# Substitutions in a nanobody against an outer membrane beta-barrel protein

The target is an outer membrane protein beta-barrel domain-containing protein.

Target sequence: MRKLISIILAATAGIAYADDAGVYINANAGINTGSNYQFAYNANAGYMFNRYLGVEAGFTGASTSYWDAAIKGVLPIPIVDIYGRLGMSYVNNYGSTSGAVLYGVGVAFPILPYIRINIEDYAISNASTQNFLMGGLEVKF

Starting nanobody, numbered sequentially along the chain: QVQLQESGGGLVQPGGSLRLSCAASGSDISLYNMGWYRQPPGKQREWVATIYVLGITLYADSVKGRFAISRDNAKNTVYLQMNDLKPEDTAVYYCNAFRGYSTSWGQGTQVTVSS

Co-folded model of the target and the binder:
Amino acid sequence: MRKLISIILAATAGIAYADDAGVYINANAGINTGSNYQFAYNANAGYMFNRYLGVEAGFTGASTSYWDAAIKGVLPIPIVDIYGRLGMSYVNNYGSTSGAVLYGVGVAFPILPYIRINIEDYAISNASTQNFLMGGLEVKF
Amino acid sequence: QVQLQESGGGLVQPGGSLRLSCAASGSDISLYNMGWYRQPPGKQREWVATIYVLGITLYADSVKGRFAISRDNAKNTVYLQMNDLKPEDTAVYYCNAFRGYSTSWGQGTQVTVSS
Repeated sequence: MRKLISIILAATAGIAYADDAGVYINANAGINTGSNYQFAYNANAGYMFNRYLGVEAGFTGASTSYWDAAIKGVLPIPIVDIYGRLGMSYVNNYGSTSGAVLYGVGVAFPILPYIRINIEDYAISNASTQNFLMGGLEVKF
Repeated sequence: QVQLQESGGGLVQPGGSLRLSCAASGSDISLYNMGWYRQPPGKQREWVATIYVLGITLYADSVKGRFAISRDNAKNTVYLQMNDLKPEDTAVYYCNAFRGYSTSWGQGTQVTVSS
């Protein structure tokens, strides 16, 4: 906990002055809403090409581990960004890997320069669907 | 992109007042969250105040009750009224605009509080 808070603080202290494009990272925690509200976490690193479109790679951890890759589309409204993610996840089950579709929608609220709070509902779907409700922080460089 | 230019800094005695202005161009500031930061000599930049698009204002504890942030969307300008100034308020003051993934900074204006 303290090391994660230090990493976030160090990242914000080192943010370069940039326009709409740039690298971002986020860290999220929440629940698997389709499975006994089990704890889940997610972290991503990505790049916004402009204020509307980006790509990212990440990791979703719950009872099962997923490696995620997605495109991110953003509708910027002055108070809040509404965004969607669409991509793929790979399930890591004891040496067995299977592909899944990732899709979600969320909102991001800019609270400070370079820092946003986000809330997202996303699914990872193959033979069955796992739903995640996540909240977190995002830092853009 | 929005461009920001601060003005109104200067030398003032303890207990005095100054009003900083941040004139914006290139975009309408009514669409942006606006803020003021300061960098004291030999220290890191620290947050002072923010005024959000919806009008909510937040202040650092060290300036609450003494500083007031406001905006005039018709003049495309944000202000920082600084009252009851103290030597520890000495710093370069920076204006900031942010929205979504967009962030812009001004070049800064020096405020010096000294006898």

All structures and binding effects described here are computed predictions, not laboratory measurements.

## Step 1: Phe98Val and Thr103Tyr

Both substitutions fall in the binder's CDR3, where Phe98 lies along target Pro110, Ile111, Leu112 and Pro113, and Thr103 touches target Tyr114. The variant is predicted to lose much of its affinity, so the starting design remains the reference. No reliable bound arrangement emerges. Losing the broad phenyl ring is a plausible cause, but the bulkier residue at 103 may share the blame.

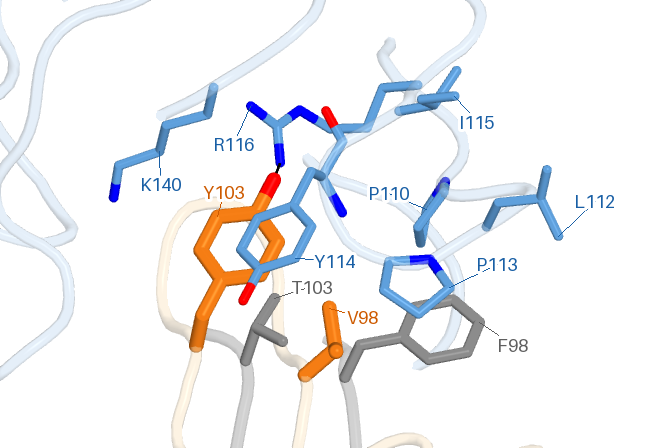
Phe98Val and Thr103Tyr near target Pro110, Pro113 and Tyr114, with old side chains gray, new ones orange and target residues blue. Dashes in these pictures mark polar contacts in a single prediction; some don't hold up in repeat predictions, and the text doesn't count them.

## Step 2: Thr103Val

Binder Thr103, beside target Tyr114, trades its hydroxyl for a methyl group. Provided Thr103Val is present, the binder's hold is expected to tighten, and this variant becomes the reference. Val103 keeps the Tyr114 contact and adds target Pro113. A fully nonpolar side chain of similar shape probably suits these two rings better.

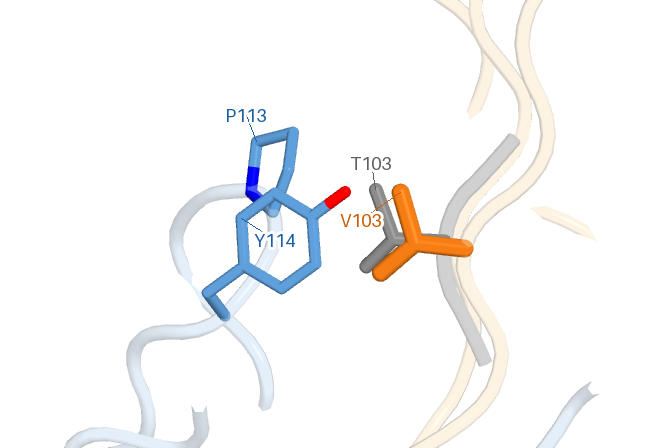
Thr103Val beside target Pro113 and Tyr114.

## Step 3: Leu31Tyr and Val53Ile

Binder Leu31 in CDR1 and Val53 in CDR2 both rest against target Pro78. The paired change seems to help predicted binding, and both substitutions enter the reference. Tyr31 stays on Pro78, while the longer Ile53 also reaches target Ile79. Extra hydrophobic coverage of this loop may explain the gain, though neither substitution is tested alone.

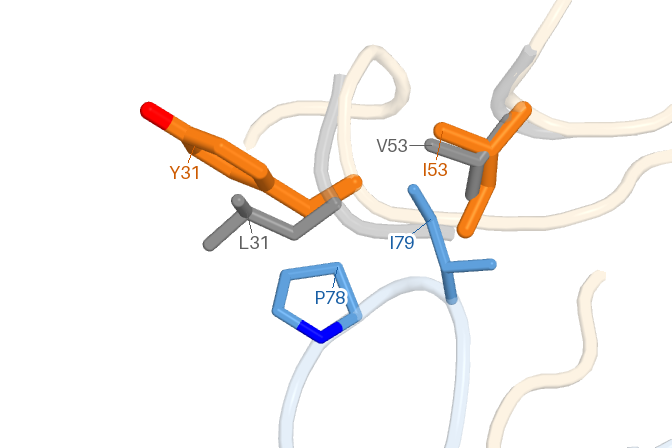
Leu31Tyr and Val53Ile beside target Pro78 and Ile79.

## Step 4: Tyr31Phe and Tyr101His

Binder Tyr31 touches target Pro78. In CDR3, Tyr101 lies against target Met48, Arg116, Glu138 and Lys140, and hydrogen bonds to Lys72, Arg116 and Glu138. With these substitutions, modelled binding weakens, and the reference stands. Phe31 still meets Pro78. His101 hydrogen bonds to Arg116, Glu138 and, through backbone, Lys140, but loses the Lys72 bond and the packing against Glu138. The smaller ring may fill this site less well, although the lost hydroxyl at 31 could also matter.

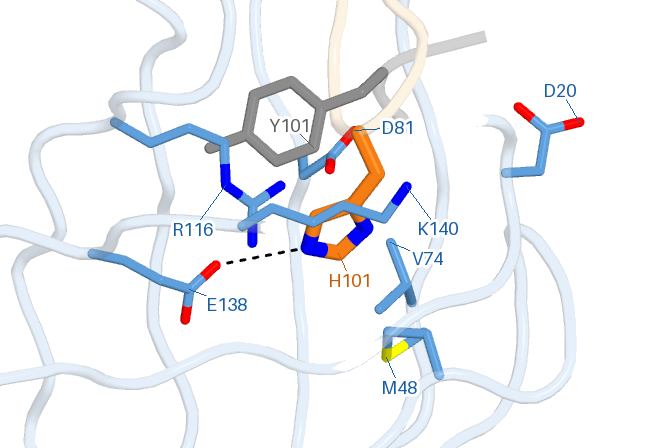
Tyr101His among target Met48, Arg116, Glu138 and Lys140.

## Step 5: Gly100Trp

Gly100 in the binder's CDR3 only grazes target Asp81, Pro110 and Arg116. Predicted binding with Gly100Trp worsens sharply, so glycine stays. The indole meets target Pro76, Ile77, Pro78 and Asp81, and binder Tyr101 picks up target Asp20. However, binder Arg99 leaves Pro78, and binder Ser102 loses its hydrogen bond to Asp20. Making room for the ring appears to disturb the surrounding loop.

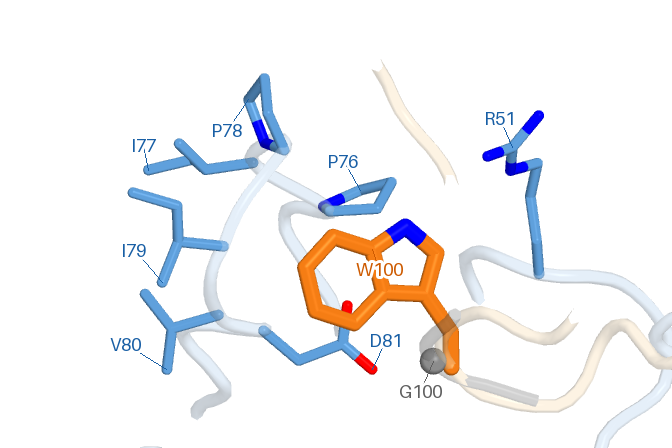
Gly100Trp near target Pro76, Ile77, Pro78 and Asp81.

## Step 6: Val103Asn

Binder Val103 sits against target Pro113 and Tyr114. The Val103Asn variant comes out as a worse binder in the prediction, and valine is retained. Asn103 touches the same residues, so the difference probably lies in polarity: an amide is costly to bury without a hydrogen bond partner. This agrees with valine's advantage over threonine.

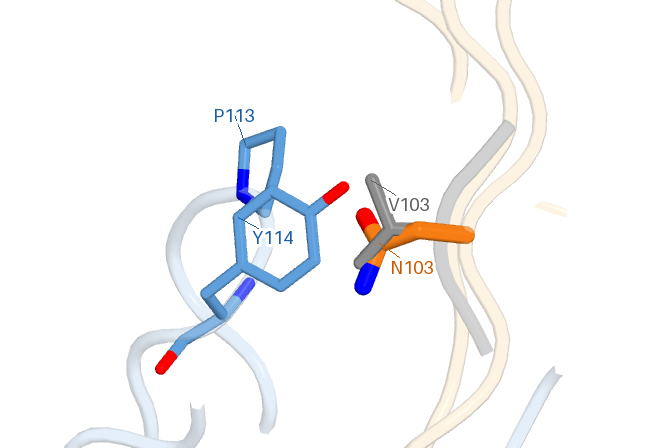
Val103Asn beside target Pro113 and Tyr114.

## Step 7: Tyr52Asp and Gly100Met

Tyr52 in the binder's CDR2 leans on target Ile111 and hydrogen bonds to its backbone, while binder Gly100 skims target Asp81, Pro110 and Arg116. The variant suffers a large loss of predicted affinity and is set aside. Its placement on the target is too uncertain to assign contacts. Removing the tyrosine's interactions, crowding position 100, or both could be responsible.

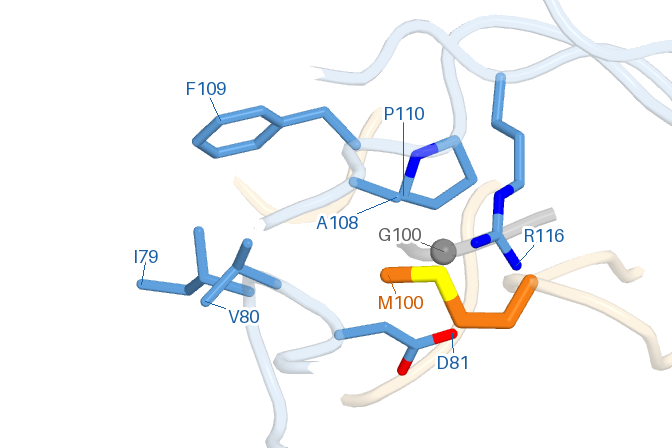
Gly100Met near target Asp81, Pro110 and Arg116.

## Step 8: Ile53Met and Arg99Met

Binder Ile53 covers target Pro78 and Ile79. Arg99 in CDR3 also touches Pro78 and lies near the like charge of target Arg51. With both methionines present, the binder's hold is expected to loosen greatly, and neither is kept. Met53 retains both contacts, while Met99 removes the charge opposition but hardly reaches Pro78. Lost packing at 99 or added flexibility at 53 may outweigh any electrostatic relief.

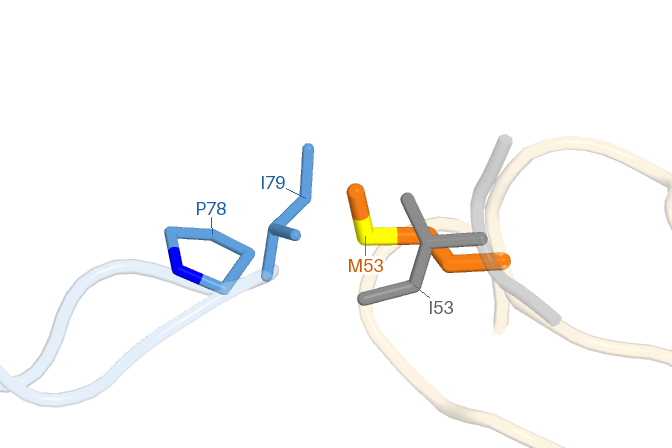
Ile53Met beside target Pro78 and Ile79.

## Step 9: Gly100Tyr

A phenol side chain replaces the hydrogen of binder Gly100, at the fringe of target Asp81, Pro110 and Arg116. The change seems to hurt computed binding badly, leaving the reference unchanged. Tyr100 contacts Asp81, which does not explain the drop. The loop may need a backbone conformation that glycine adopts more easily.

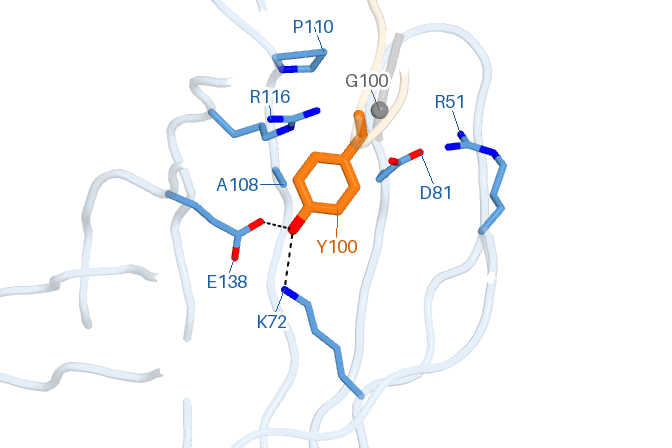
Gly100Tyr near target Asp81, Pro110 and Arg116.

## Step 10: Phe98Trp and Tyr101Leu

Binder Phe98 spans target Pro110 through Pro113, and binder Tyr101 engages target Met48, Lys72, Arg116, Glu138 and Lys140. With this pair, predicted binding weakens severely, and both substitutions are dropped. Trp98 hydrogen bonds to the Pro110 backbone but lies against only Leu112 and Pro113. Leu101 keeps only Arg116 and Lys140. Binder Tyr37 and Asn96 also lose Pro113, and binder Arg99 loses target Pro78, suggesting a wider shift that either substitution could cause.

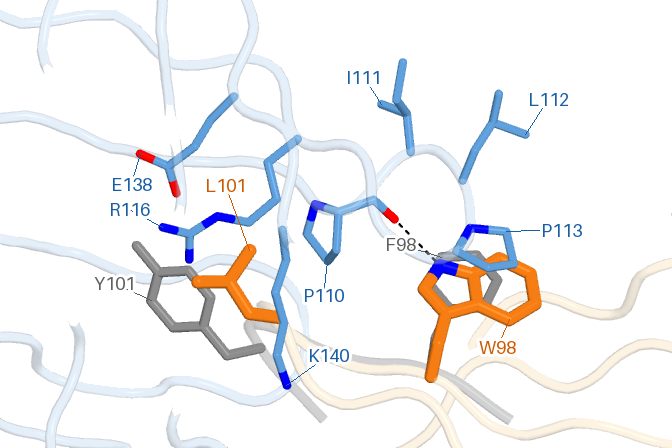
Phe98Trp and Tyr101Leu near target Pro110, Leu112, Pro113, Arg116 and Lys140.

## Step 11: Ile53Leu and Ser102Tyr

Binder Ile53 contacts target Pro78 and Ile79, while Ser102 in CDR3 hydrogen bonds to target Asp20. Modelled binding with these substitutions holds about level, and the reference stays as it is. Leu53 preserves both contacts, and Tyr102 exchanges the hydrogen bond for packing against target Asp19 and Asp20. Both positions may be somewhat tolerant, unless opposing effects cancel.

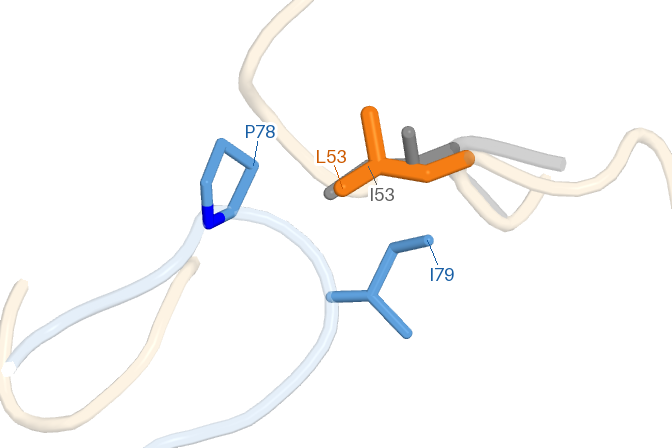
Ile53Leu beside target Pro78 and Ile79.

## Step 12: Tyr101Trp and Ser102Glu

Binder Tyr101 hydrogen bonds to target Lys72, Arg116 and Glu138 and touches Met48 and Lys140. Its neighbor Ser102 bonds to target Asp20. The prediction for this variant is that it binds better, and it becomes the reference. Trp101 gives up those hydrogen bonds and Met48, spreading over target Tyr114, Arg116, Glu138, Val139 and Lys140. Glu102 only brushes target Asp20 and Arg51. Broad indole packing is a plausible reason, but the two contributions are not separated.

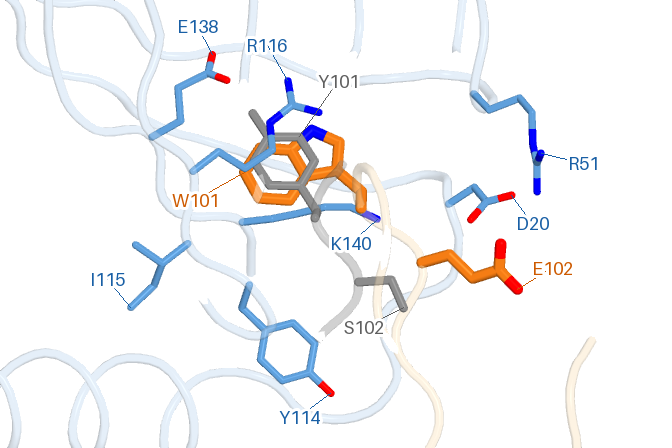
Tyr101Trp and Ser102Glu among target Asp20, Arg51, Tyr114, Arg116, Glu138 and Lys140.

## Step 13: Trp101Ile

Binder Trp101 covers target Tyr114 and the strand residues Arg116, Glu138, Val139 and Lys140. The Trp101Ile variant is predicted to lose a great deal of affinity, so tryptophan stays. Ile101 touches target Asp20, Met48 and Arg116 and has a backbone hydrogen bond with Lys140, while binder framework residue Trp105 loses target Pro113. A short, branched side chain probably cannot cover the surface that a flat ring does.

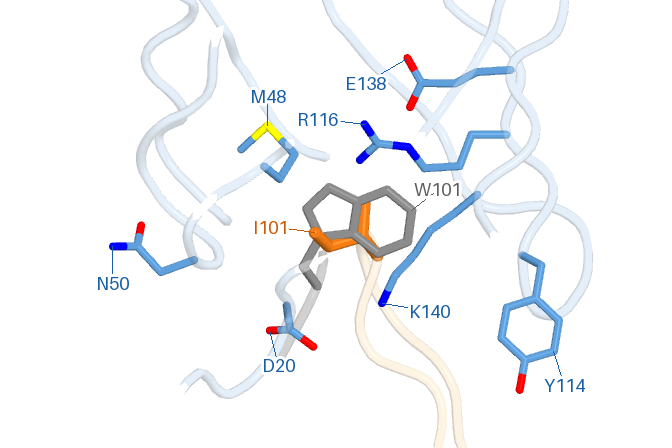
Trp101Ile among target Asp20, Met48, Tyr114, Arg116 and Lys140.

## Step 14: Phe98Met

Binder Phe98 rests on the nonpolar target stretch from Pro110 to Pro113. Once Phe98Met is present, the computed hold loosens markedly, and phenylalanine is retained. Met98 keeps target Ile111, Leu112 and Pro113 but misses Pro110, and binder Tyr52 no longer packs against Ile111. Hydrophobicity alone appears insufficient here, and the rigid ring may also help seat neighboring residues.

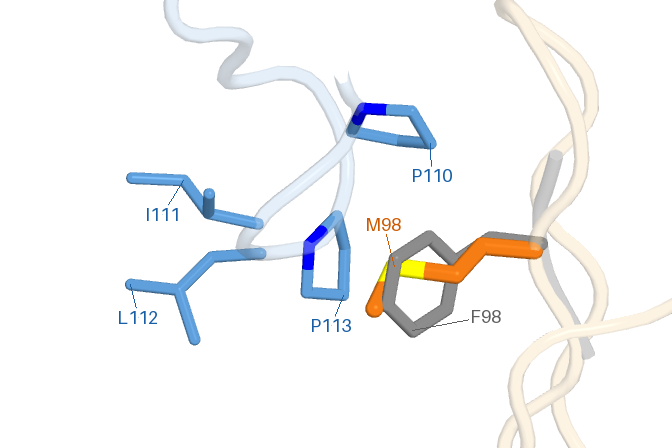
Phe98Met beside target Pro110, Ile111, Leu112 and Pro113.

## Step 15: Gly100Tyr alongside Trp101 and Glu102

Binder Gly100, in faint contact with target Asp81, Pro110 and Arg116, now becomes tyrosine in the updated loop. The change seems to do heavy damage to predicted binding and is not adopted. Tyr100 touches target Arg51, Pro76, Ile77 and Asp81 and hydrogen bonds to the Ile77 backbone. Binder Ile53 loses target Pro78, and binder Arg99 is no longer near Arg51. As with tryptophan here, the new contacts probably come at the expense of the existing fit.

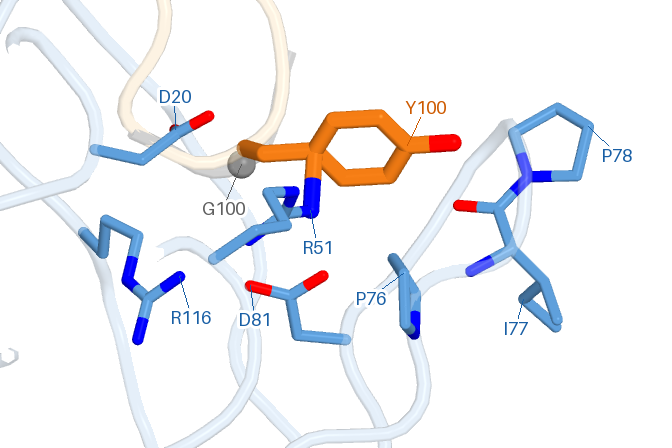
Gly100Tyr near target Arg51, Pro76, Ile77 and Asp81.

## Step 16: Phe98Met and Gly100Pro

Binder Phe98 lines target Pro110 through Pro113, and binder Gly100 sits lightly by target Asp81, Pro110 and Arg116. With both replaced, modelled binding weakens drastically, and the reference stands. There is no dependable bound structure to inspect. Phe98Met is already damaging alone, so any further cost from proline's constrained backbone is unresolved.

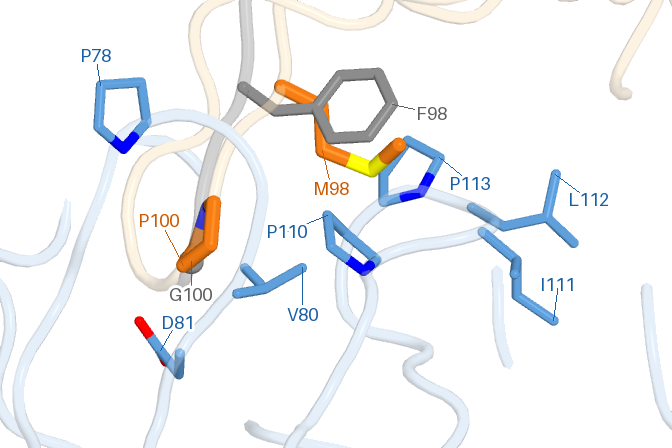
Phe98Met and Gly100Pro near target Asp81 and Pro110 through Pro113.

## Step 17: Trp101Glu

Binder Trp101 lies across target Tyr114, Val139 and the charged Arg116, Glu138 and Lys140. Predicted binding with Trp101Glu worsens greatly, and the substitution is discarded. Glu101 forms salt bridges with Arg116 and Lys140 but also approaches the negative target residues Asp81 and Glu138. Repulsion and the loss of aromatic surface likely outweigh the new ion pairs.

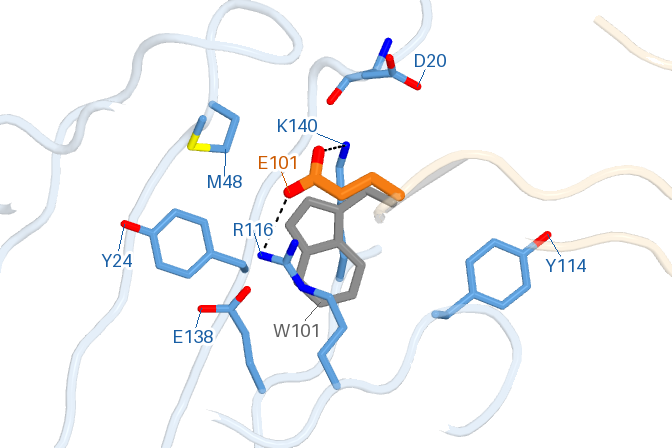
Trp101Glu among target Tyr114, Arg116, Glu138 and Lys140.

## Step 18: Asn33Arg

Asn33 in the binder's CDR1 makes only glancing contact with target Pro110. The Asn33Arg variant is predicted to bind far worse, so asparagine stays. No trustworthy placement is found, leaving no contacts to explain the result. A long, charged side chain may simply not fit beside this nonpolar stretch.

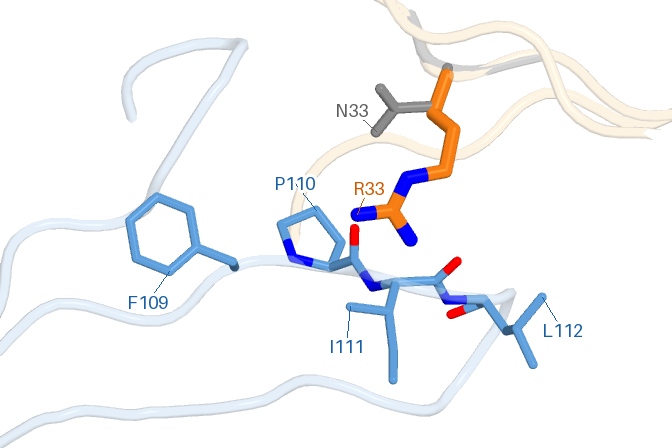
Asn33Arg, with the variant overlaid on the reference's pose, near target Phe109, Pro110, Ile111 and Leu112.

## The resulting design

The best design is the reference from step 12, carrying Leu31Tyr, Val53Ile, Tyr101Trp, Ser102Glu and Thr103Val. It is predicted to bind far better than the starting nanobody, and its interface is modelled with confidence.

Final sequence: QVQLQESGGGLVQPGGSLRLSCAASGSDISYYNMGWYRQPPGKQREWVATIYILGITLYADSVKGRFAISRDNAKNTVYLQMNDLKPEDTAVYYCNAFRGWEVSWGQGTQVTVSS

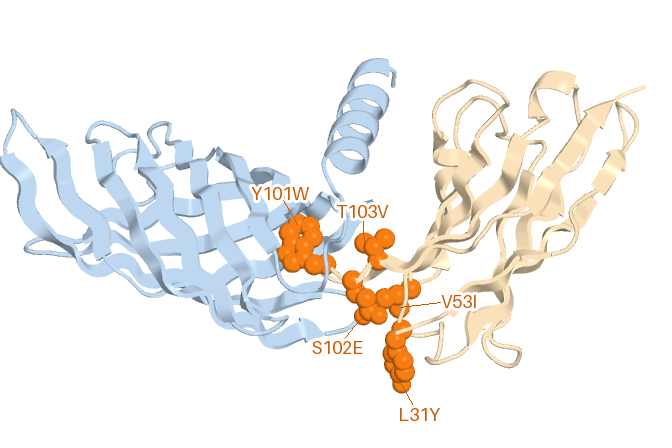
The final complex, with the target pale blue, the binder pale orange and side chains that differ from the start as orange spheres.

## What this target wants from a binder

The predictions favor nonpolar and aromatic coverage of target Pro110 through Tyr114. Binder Phe98 is central, and even methionine is a poor replacement. At binder position 103, valine does better than polar threonine or asparagine. Binder Tyr52 holds target Ile111, while framework Tyr37 and Trp105 meet target Pro113, though none of these three is varied alone.

At binder position 101, the predictions favor a large aromatic ring over target Arg116, Glu138 and Lys140. Tryptophan, introduced together with Glu102, does best, whereas isoleucine and glutamate do far worse. Target Pro78 and Ile79 appear to suit the hydrophobic surfaces of binder Tyr31, Ile53 and Leu54, with leucine possibly acceptable at 53.

The predictions argue against bulk at binder Gly100 and arginine at binder Asn33, even though both original residues scarcely touch the target. Light contact need not mean spare room, and new hydrogen bonds or salt bridges do not rescue the variants that lose established packing.